Mutating a nanobody against a Flavobacteriales Hsp90 activator homologue

The target is the Activator of Hsp90 ATPase homologue 1/2-like C-terminal domain-containing protein from Flavobacteriales.

Target sequence: MKQLEFETEINAAPEKVWETMWSAENYGKWTPGHRYEGNWETASEMRFFDKDNNGMYNRVETHIPNRELKMKHLGWIMAGELDPQNWTDSEVTYFFEPTNSGTLLKIEINALDEFVDFYHGYIPKILANIKELAEN

Starting nanobody, numbered sequentially rather than by an antibody scheme: QVQLVETGGGLVQPGGSLRLSCAASGFKVRNNELGWARQVPGKGLEWVSRIIIEWLILYQDSVKGRFTISRDNAKSTVYLQMNSLKPEDTAVYYCAKGQKEGGKRTWLWGQGTQVTVSS

In silico complex, binder last:
Amino acid sequence: MKQLEFETEINAAPEKVWETMWSAENYGKWTPGHRYEGNWETASEMRFFDKDNNGMYNRVETHIPNRELKMKHLGWIMAGELDPQNWTDSEVTYFFEPTNSGTLLKIEINALDEFVDFYHGYIPKILANIKELAEN
Amino acid sequence: QVQLVETGGGLVQPGGSLRLSCAASGFKVRNNELGWARQVPGKGLEWVSRIIIEWLILYQDSVKGRFTISRDNAKSTVYLQMNSLKPEDTAVYYCAKGQKEGGKRTWLWGQGTQVTVSS
Repeated sequence: MKQLEFETEINAAPEKVWETMWSAENYGKWTPGHRYEGNWETASEMRFFDKDNNGMYNRVETHIPNRELKMKHLGWIMAGELDPQNWTDSEVTYFFEPTNSGTLLKIEINALDEFVDFYHGYIPKILANIKELAEN
Repeated sequence: QVQLVETGGGLVQPGGSLRLSCAASGFKVRNNELGWARQVPGKGLEWVSRIIIEWLILYQDSVKGRFTISRDNAKSTVYLQMNSLKPEDTAVYYCAKGQKEGGKRTWLWGQGTQVTVSS
């Protein structure tokens, strides 16, 4: 397991950044063609799908609107069917820290060793998309 | 019937390239985890690359930057492009498909194709 950290400064209030990322209307704008199902409640499951109905499902560990979202990775979704993985510590946390000019968005990942390079390639692109969308 | 048939192995000099193909039948390639594993002489079977979903692809550290997995859903084919080959890449390469039997993860394997990297 490796702990990874990523961040970006966004010239928009935390409430705007949160809505840009997690509203059903906006989610697919920074993750084109993707959607989710679920209600974000603590202890509930969220399901995230690409255009082929493949994706991931996660358990919500912490949900503090406009400030923090933590999810534990549970497994894949393959053609709409859950594919549980035996992961115990794989998780992601999003922090939305207010700043004088907007938001410091932080993403912390406790990553399986085999996914480290994927995250280093993927997360910076996602952050750039979110920043662009939230500021415009 | 579900089948995986590998082709494209052979003898190549160090620094050379090969492209392995895996013809798949009996299932949709786009909705299945697929991968390449290899049996290196004197070692057990090891994963080389997996494509879990279109945007999530994994590589063994020793092949990163040199090997590329891809798939063509219309042709029901999975590829492994191998560049900058080294003698340590010598192995039998197997195509693999993930599946579940009784709630447990299992793998369907092809027959394998020999890759030999030698002067």

Every structure and outcome here comes from a computed prediction, and none is measured.

1. What does Gln99Glu, in the binder's CDR3, do to the starting design? Prediction: The ranking stays about the same. Neither glutamine nor glutamate makes a lasting contact with the target, so the added negative charge appears to have no partner. The starting design remains the parent, the best design so far on which new mutations are made.

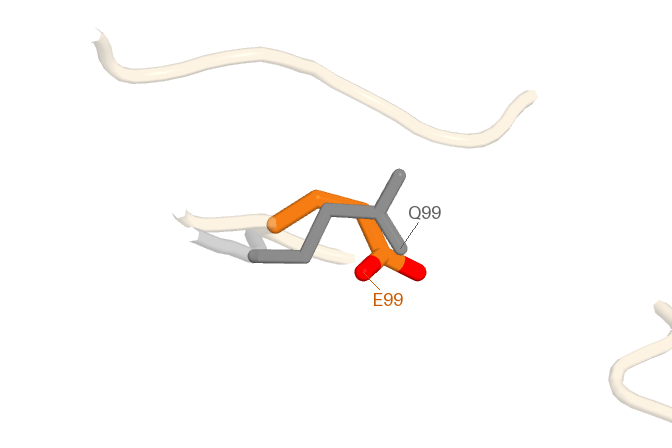
Gln99Glu is shown with the old side chain gray and the new one orange, and no target residue, blue in close-ups, is near enough to be drawn. Only one of the repeated predictions is pictured each time, with dashes for its possible hydrogen bonds; the text counts only contacts that most of the models share.

2. How does the binder fare with Asn31Tyr and Leu34Met, both in CDR1? Prediction: It ranks higher, and both mutations are carried forward. Asn31 hydrogen-bonds to the target's Asn54 and Asp52 backbone and rests against Ala79. Tyr31 gives up those bonds and packs against all three residues, while binder Lys100 gains a hydrogen bond to the backbone of target Pro84. Position 34 has no persistent contact before or after, but this design cannot assign the gain to either mutation.

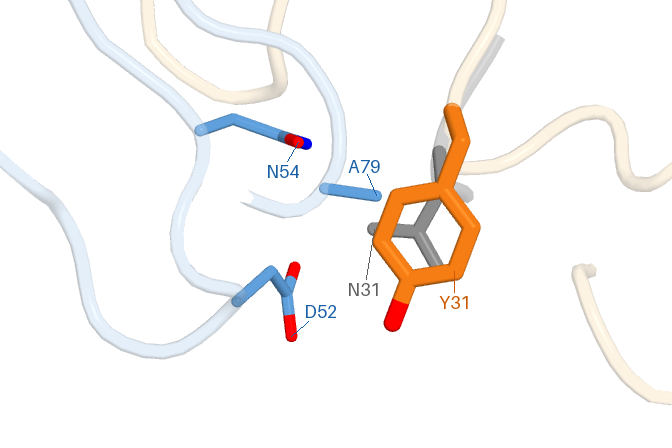
Asn31Tyr is shown beside target Asp52, Asn54 and Ala79.

3. What happens when CDR2 takes Ile52Tyr and Trp55Met? Prediction: The design ranks far lower, and the parent stays. In the parent, Ile52 lies against target Trp76 and Phe115, while Trp55 contacts target His34, Asp50 and Phe118 and hydrogen-bonds to Asp50. The mutant cannot be placed reliably on the target. Crowding by tyrosine and loss of the broad tryptophan ring are both possible causes.

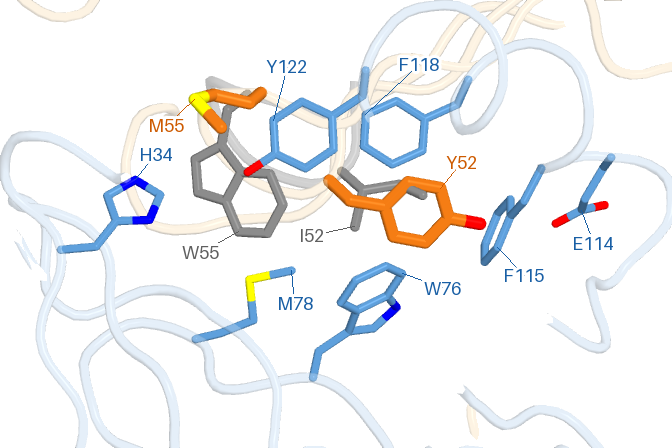
Ile52Tyr and Trp55Met appear among target His34, Trp76, Met78, Glu114, Phe115, Phe118 and Tyr122.

4. Does Leu56Val, in CDR2, change the ranking? Prediction: This design ranks higher and becomes the parent. Like leucine, valine touches the target's Trp76, Phe115 and Phe118. Nearby, binder Ile53 now reaches target Trp76, and binder Trp55 reaches target Tyr122. The shorter hydrophobic side chain may let the loop settle more closely against this aromatic patch.

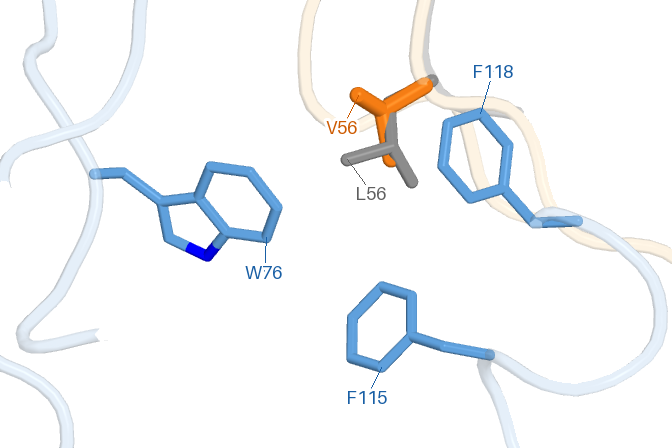
Leu56Val is shown with target Trp76, Phe115 and Phe118.

5. What comes of combining Arg30Tyr in CDR1, Leu58Ile in CDR2 and Arg105Phe in CDR3? Prediction: The combination ranks far lower and is dropped. Tyr30 still touches target Asp52 but lacks the hydrogen bond from the Arg30 backbone to target Asn54. Ile58 keeps target Phe115 but loses Glu114, and Phe105 gives up a salt bridge to target Asp83 without finding a new partner. Binder Tyr31 also parts from target Asp52, and binder Ile52 from target Phe115. With losses in all three loops, no single mutation can be blamed.

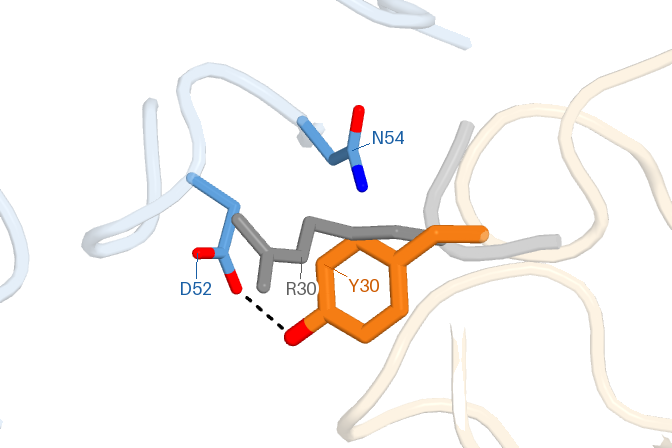
Arg30Tyr is drawn next to target Asp52 and Asn54.

6. Where do Tyr31Asn in CDR1 and Thr106Tyr in CDR3 leave the design? Prediction: It ranks about level with the parent, which is retained. Tyr31 lies against target Asp52 and Ala79, whereas Asn31 keeps Ala79 and recovers its hydrogen bonds to target Asn54 and the Asp52 backbone. Neither residue at binder position 106 engages the target steadily. The hydrogen bond to the backbone of target Pro84 passes from binder Lys100 to Arg105. These exchanges seem roughly to balance.

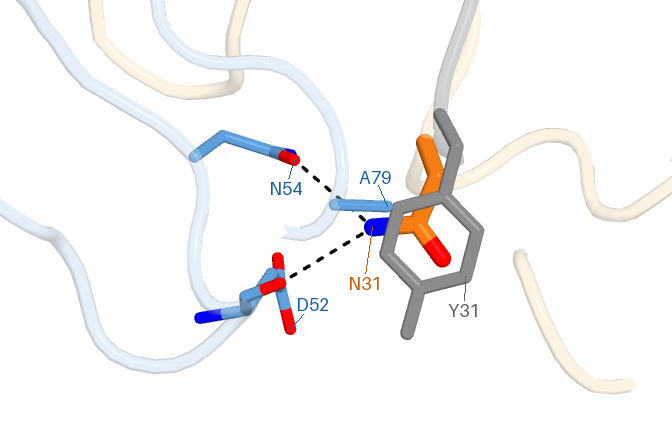
Tyr31Asn is shown with target Asp52, Asn54 and Ala79.

7. What is the effect of Lys28Asp in CDR1 with Ile53Val in CDR2? Prediction: The ranking hardly moves, and neither mutation is kept. The charge reversal at position 28 falls where neither side chain holds on to the target. Ile53 contacts target Asn54, Gly55, Trp76 and Met78, and the smaller valine retains only Asn54 and Met78. The position appears to tolerate some loss of aliphatic bulk.

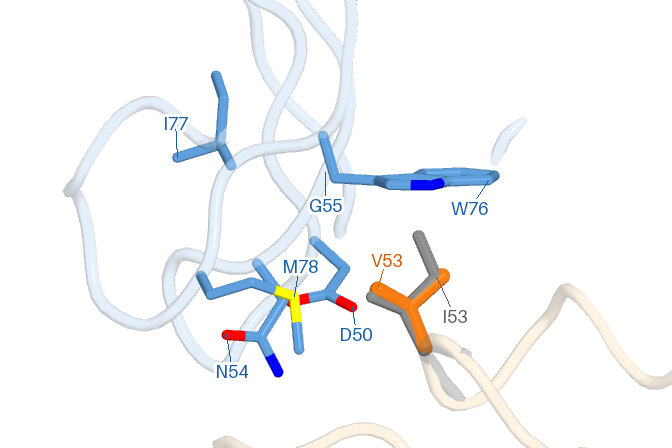
Ile53Val appears with target Asp50, Asn54, Gly55, Trp76, Ile77 and Met78.

8. How does a design with Trp55Leu in CDR2 and Arg105Lys in CDR3 compare? Prediction: It ranks about the same, so the parent stands. Leu55 keeps tryptophan's contacts with target Phe118 and Tyr122 but loses His34 and Asp50, including the hydrogen bond. Lys105, though still positive, does not reproduce arginine's salt bridge to target Asp83. This suggests that those polar contacts are dispensable here, and that leucine covers the two aromatic rings adequately.

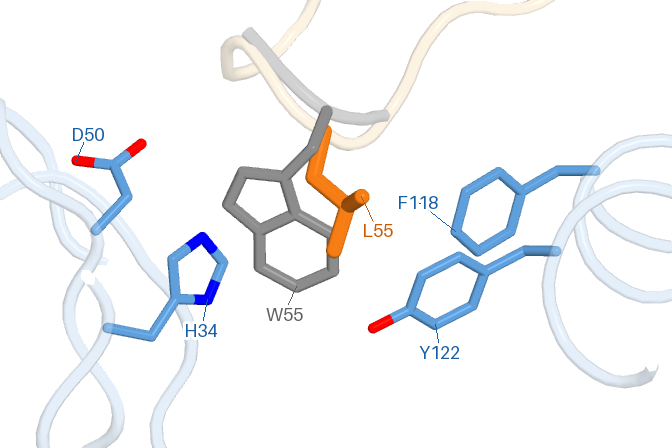
Trp55Leu is shown among target His34, Asp50, Phe118 and Tyr122.

9. What follows from Ile53Leu and Glu54Ser in CDR2, together with Arg105Gln in CDR3? Prediction: The design ranks higher, and all three mutations pass into the new parent. Leu53 keeps target Gly55, Trp76 and Met78 but leaves Asn54. Binder Glu54 holds a negative charge near target Asp52, whereas neutral Ser54 only grazes target Asp50 and Asp52. Gln105 loses the salt bridge to target Asp83. The contacts do not clearly explain the gain, and removal of the like charge cannot be credited separately.

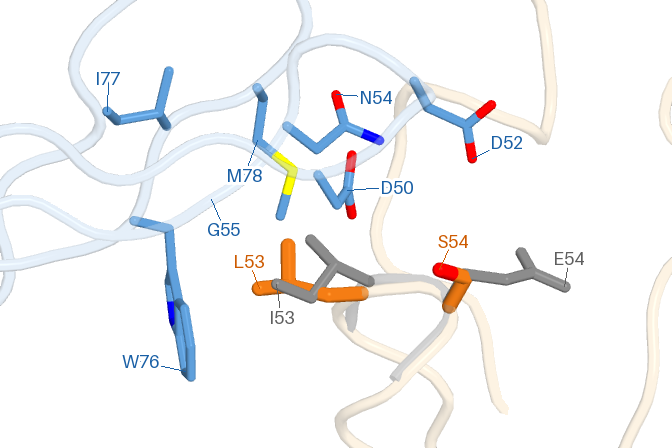
Ile53Leu and Glu54Ser are drawn with target Asp50, Asp52, Asn54, Gly55, Trp76, Ile77 and Met78.

10. What does Val56Tyr do in CDR2? Prediction: The design ranks lower, so valine stays. Tyrosine retains the contacts with target Trp76, Phe115 and Phe118 and adds target Met56. However, binder Ile52 loses target Phe115, and binder Leu58 loses target Glu114. The large ring probably makes room for itself by pushing its neighbours away from the target helix.

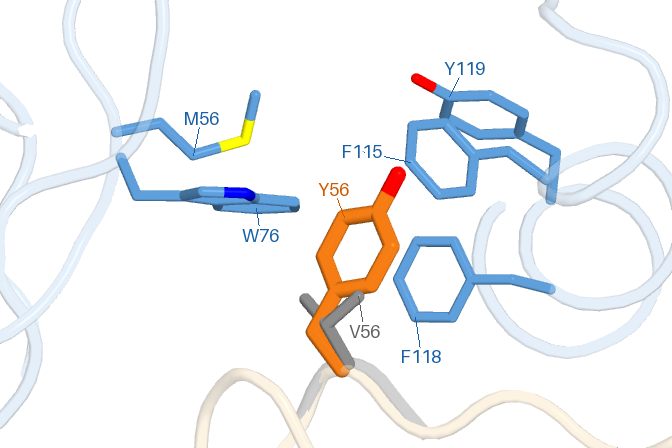
Val56Tyr is shown with target Met56, Trp76, Phe115, Phe118 and Tyr119.

11. What if Tyr31Asn in CDR1 and Ser54Glu in CDR2 restore two starting residues? Prediction: The result roughly ties with the parent and is not adopted. Of tyrosine's partners, target Asp52 and Ala79, Asn31 keeps only Ala79. Glu54 brings its negative charge back near target Asp52, and binder Leu53 gains contact with target Asn54. The like charge therefore seems to cost little, which weakens it as an explanation for design 9.

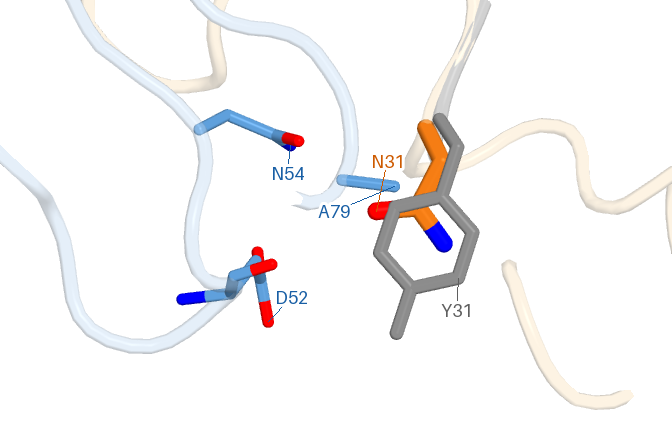
Tyr31Asn appears beside target Asp52, Asn54 and Ala79.

12. How does the binder respond to Ser54His in CDR2? Prediction: Its rank is essentially unchanged, and serine stays. Where serine only brushes target Asp50 and Asp52, the larger histidine rests against Asp50 and Lys51. More contact with this charged stretch of the target apparently adds little.

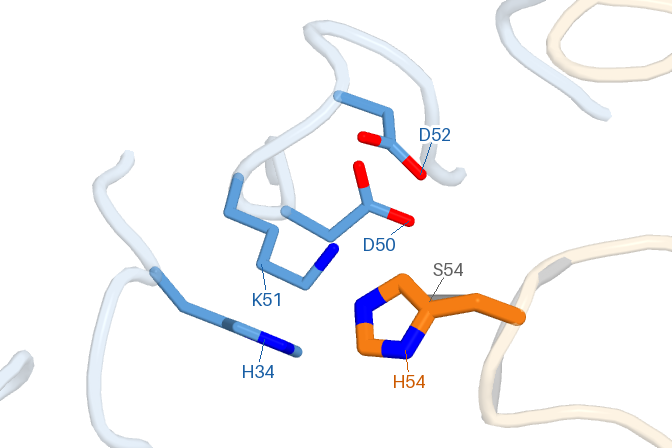
Ser54His is shown near target His34, Asp50, Lys51 and Asp52.

13. What results from Arg30Tyr in CDR1 with Leu53Tyr and Leu58Val in CDR2? Prediction: This design ranks far lower and is discarded. In the parent, Arg30 engages target Asp52 and Asn54, Leu53 lies on target Gly55, Trp76 and Met78, and Leu58 meets target Glu114 and Phe115. No dependable arrangement emerges for the mutant, so its contacts cannot explain the fall. Design 5 also pairs Arg30Tyr with a beta-branched residue at 58, which makes both changes suspect without isolating either.

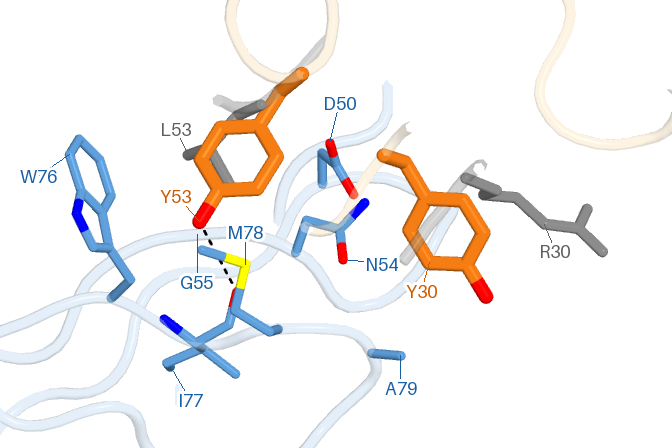
Leu53Tyr and Arg30Tyr appear with target Asp50, Asn54, Gly55, Trp76, Ile77, Met78 and Ala79.

14. What does the CDR1 mutation Tyr31Asn do on its own? Prediction: The design ranks alongside the parent, which keeps its tyrosine. Asn31 retains target Ala79 and replaces packing against target Asp52 with hydrogen bonds to that residue's backbone and to target Asn54. Binder Leu53 also picks up Asn54. Hydrogen bonding and ring packing look interchangeable here. Met34 may thus have contributed in design 2, although the surrounding sequence has since changed.

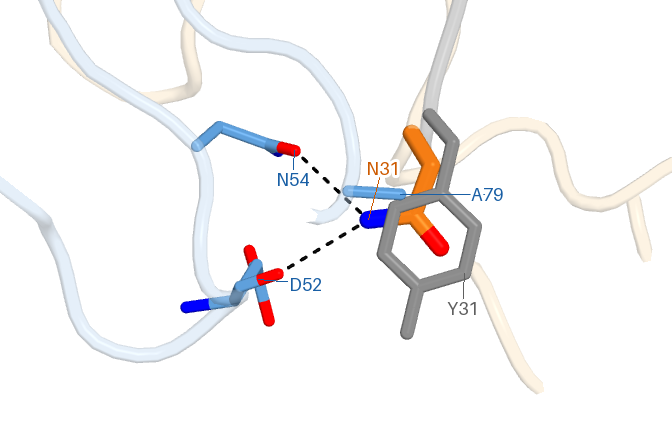
Tyr31Asn is drawn with target Asp52, Asn54 and Ala79.

15. Where does Leu58Trp, in CDR2, place the design? Prediction: It ranks lower than the parent, and leucine is retained. Leu58 touches both Glu114 and Phe115 on the target helix, but tryptophan touches only Glu114. Binder Ile52 loses Phe115 as well. The bulky indole probably fits poorly and disturbs the hydrophobic packing around that phenylalanine.

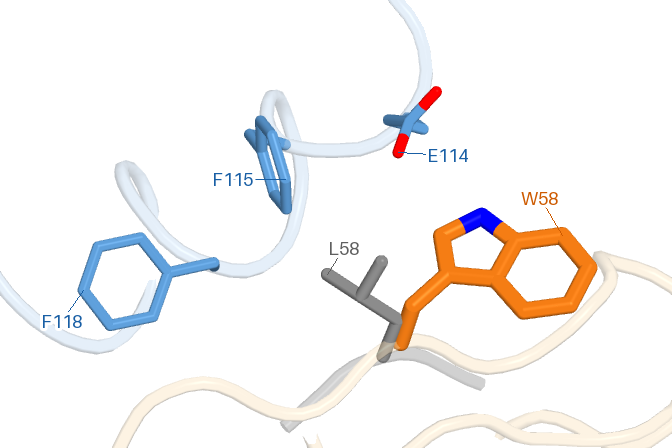
Leu58Trp is shown beside target Glu114, Phe115 and Phe118.

16. What happens with Tyr31Arg in CDR1 and Ser54Asn in CDR2? Prediction: The pair ranks lower and is not kept. Arg31 holds target Ala79 but loses Asp52, forming no salt bridge despite their opposite charges. The binder's new Asn54 does hydrogen-bond to target Asp52, which serine scarcely reaches. Meanwhile binder Leu53 trades target Met78 for target Asn54, and two hydrogen bonds disappear: binder Trp55 to target Asp50, and binder Lys100 to the target Pro84 backbone. These scattered losses may outweigh the new bond, and either mutation could cause them.

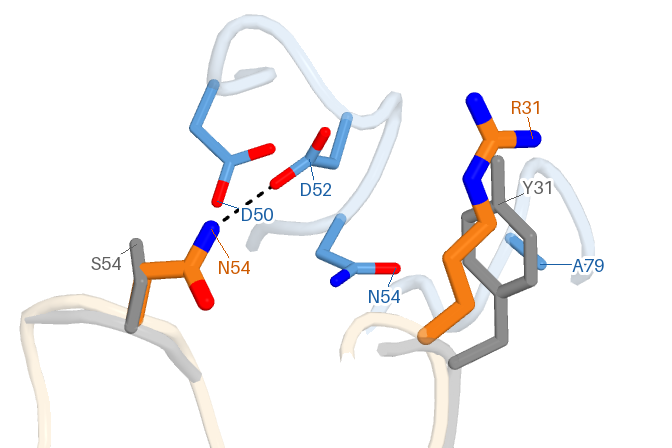
Tyr31Arg and Ser54Asn are shown with target Asp50, Asp52, Asn54 and Ala79.

The best overall is design 9, which ranks far higher than the start and has a confidently predicted interface. It carries Asn31Tyr, Leu34Met, Ile53Leu, Glu54Ser, Leu56Val and Arg105Gln.

Final sequence: QVQLVETGGGLVQPGGSLRLSCAASGFKVRYNEMGWARQVPGKGLEWVSRIILSWVILYQDSVKGRFTISRDNAKSTVYLQMNSLKPEDTAVYYCAKGQKEGGKQTWLWGQGTQVTVSS

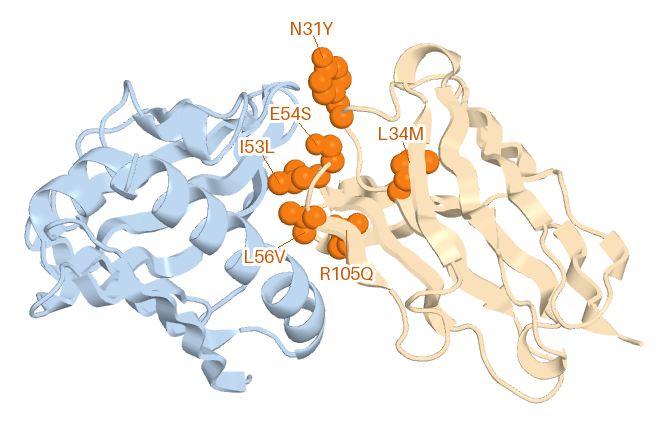
The whole final complex is shown with the target pale blue, the binder pale orange and the side chains that differ from the start as orange spheres.

What does this target want from a binder? The predictions favor a hydrophobic CDR2 fitted against the target's strand residues Trp76 and Met78 and helix residues Phe115, Phe118 and Tyr122. On the binder, that means isoleucine at 52, an aliphatic residue such as leucine at 53, tryptophan or apparently leucine at 55, compact valine at 56 and leucine at 58. Only the gain from Val56 is traced to a single mutation.

Around this core, the best design keeps a hydrogen bond from the binder's Arg30 backbone to target Asn54, and salt bridges from binder Arg50 to target Glu114 and binder Lys100 to target Asp83, though none is tested alone. Binder position 31 accepts tyrosine or asparagine, 54 accepts serine, histidine or glutamate, and 105 does not need a salt bridge.

The predictions disfavor tyrosine at 56 and tryptophan at 58. They also disfavor the combinations that put tyrosine at 30, 52 or 53, and the pairing of Arg31 with Asn54 on the binder. Above all, they favor preserving the packing of binder Ile52 against target Phe115, since every design seen to lose it ranks lower.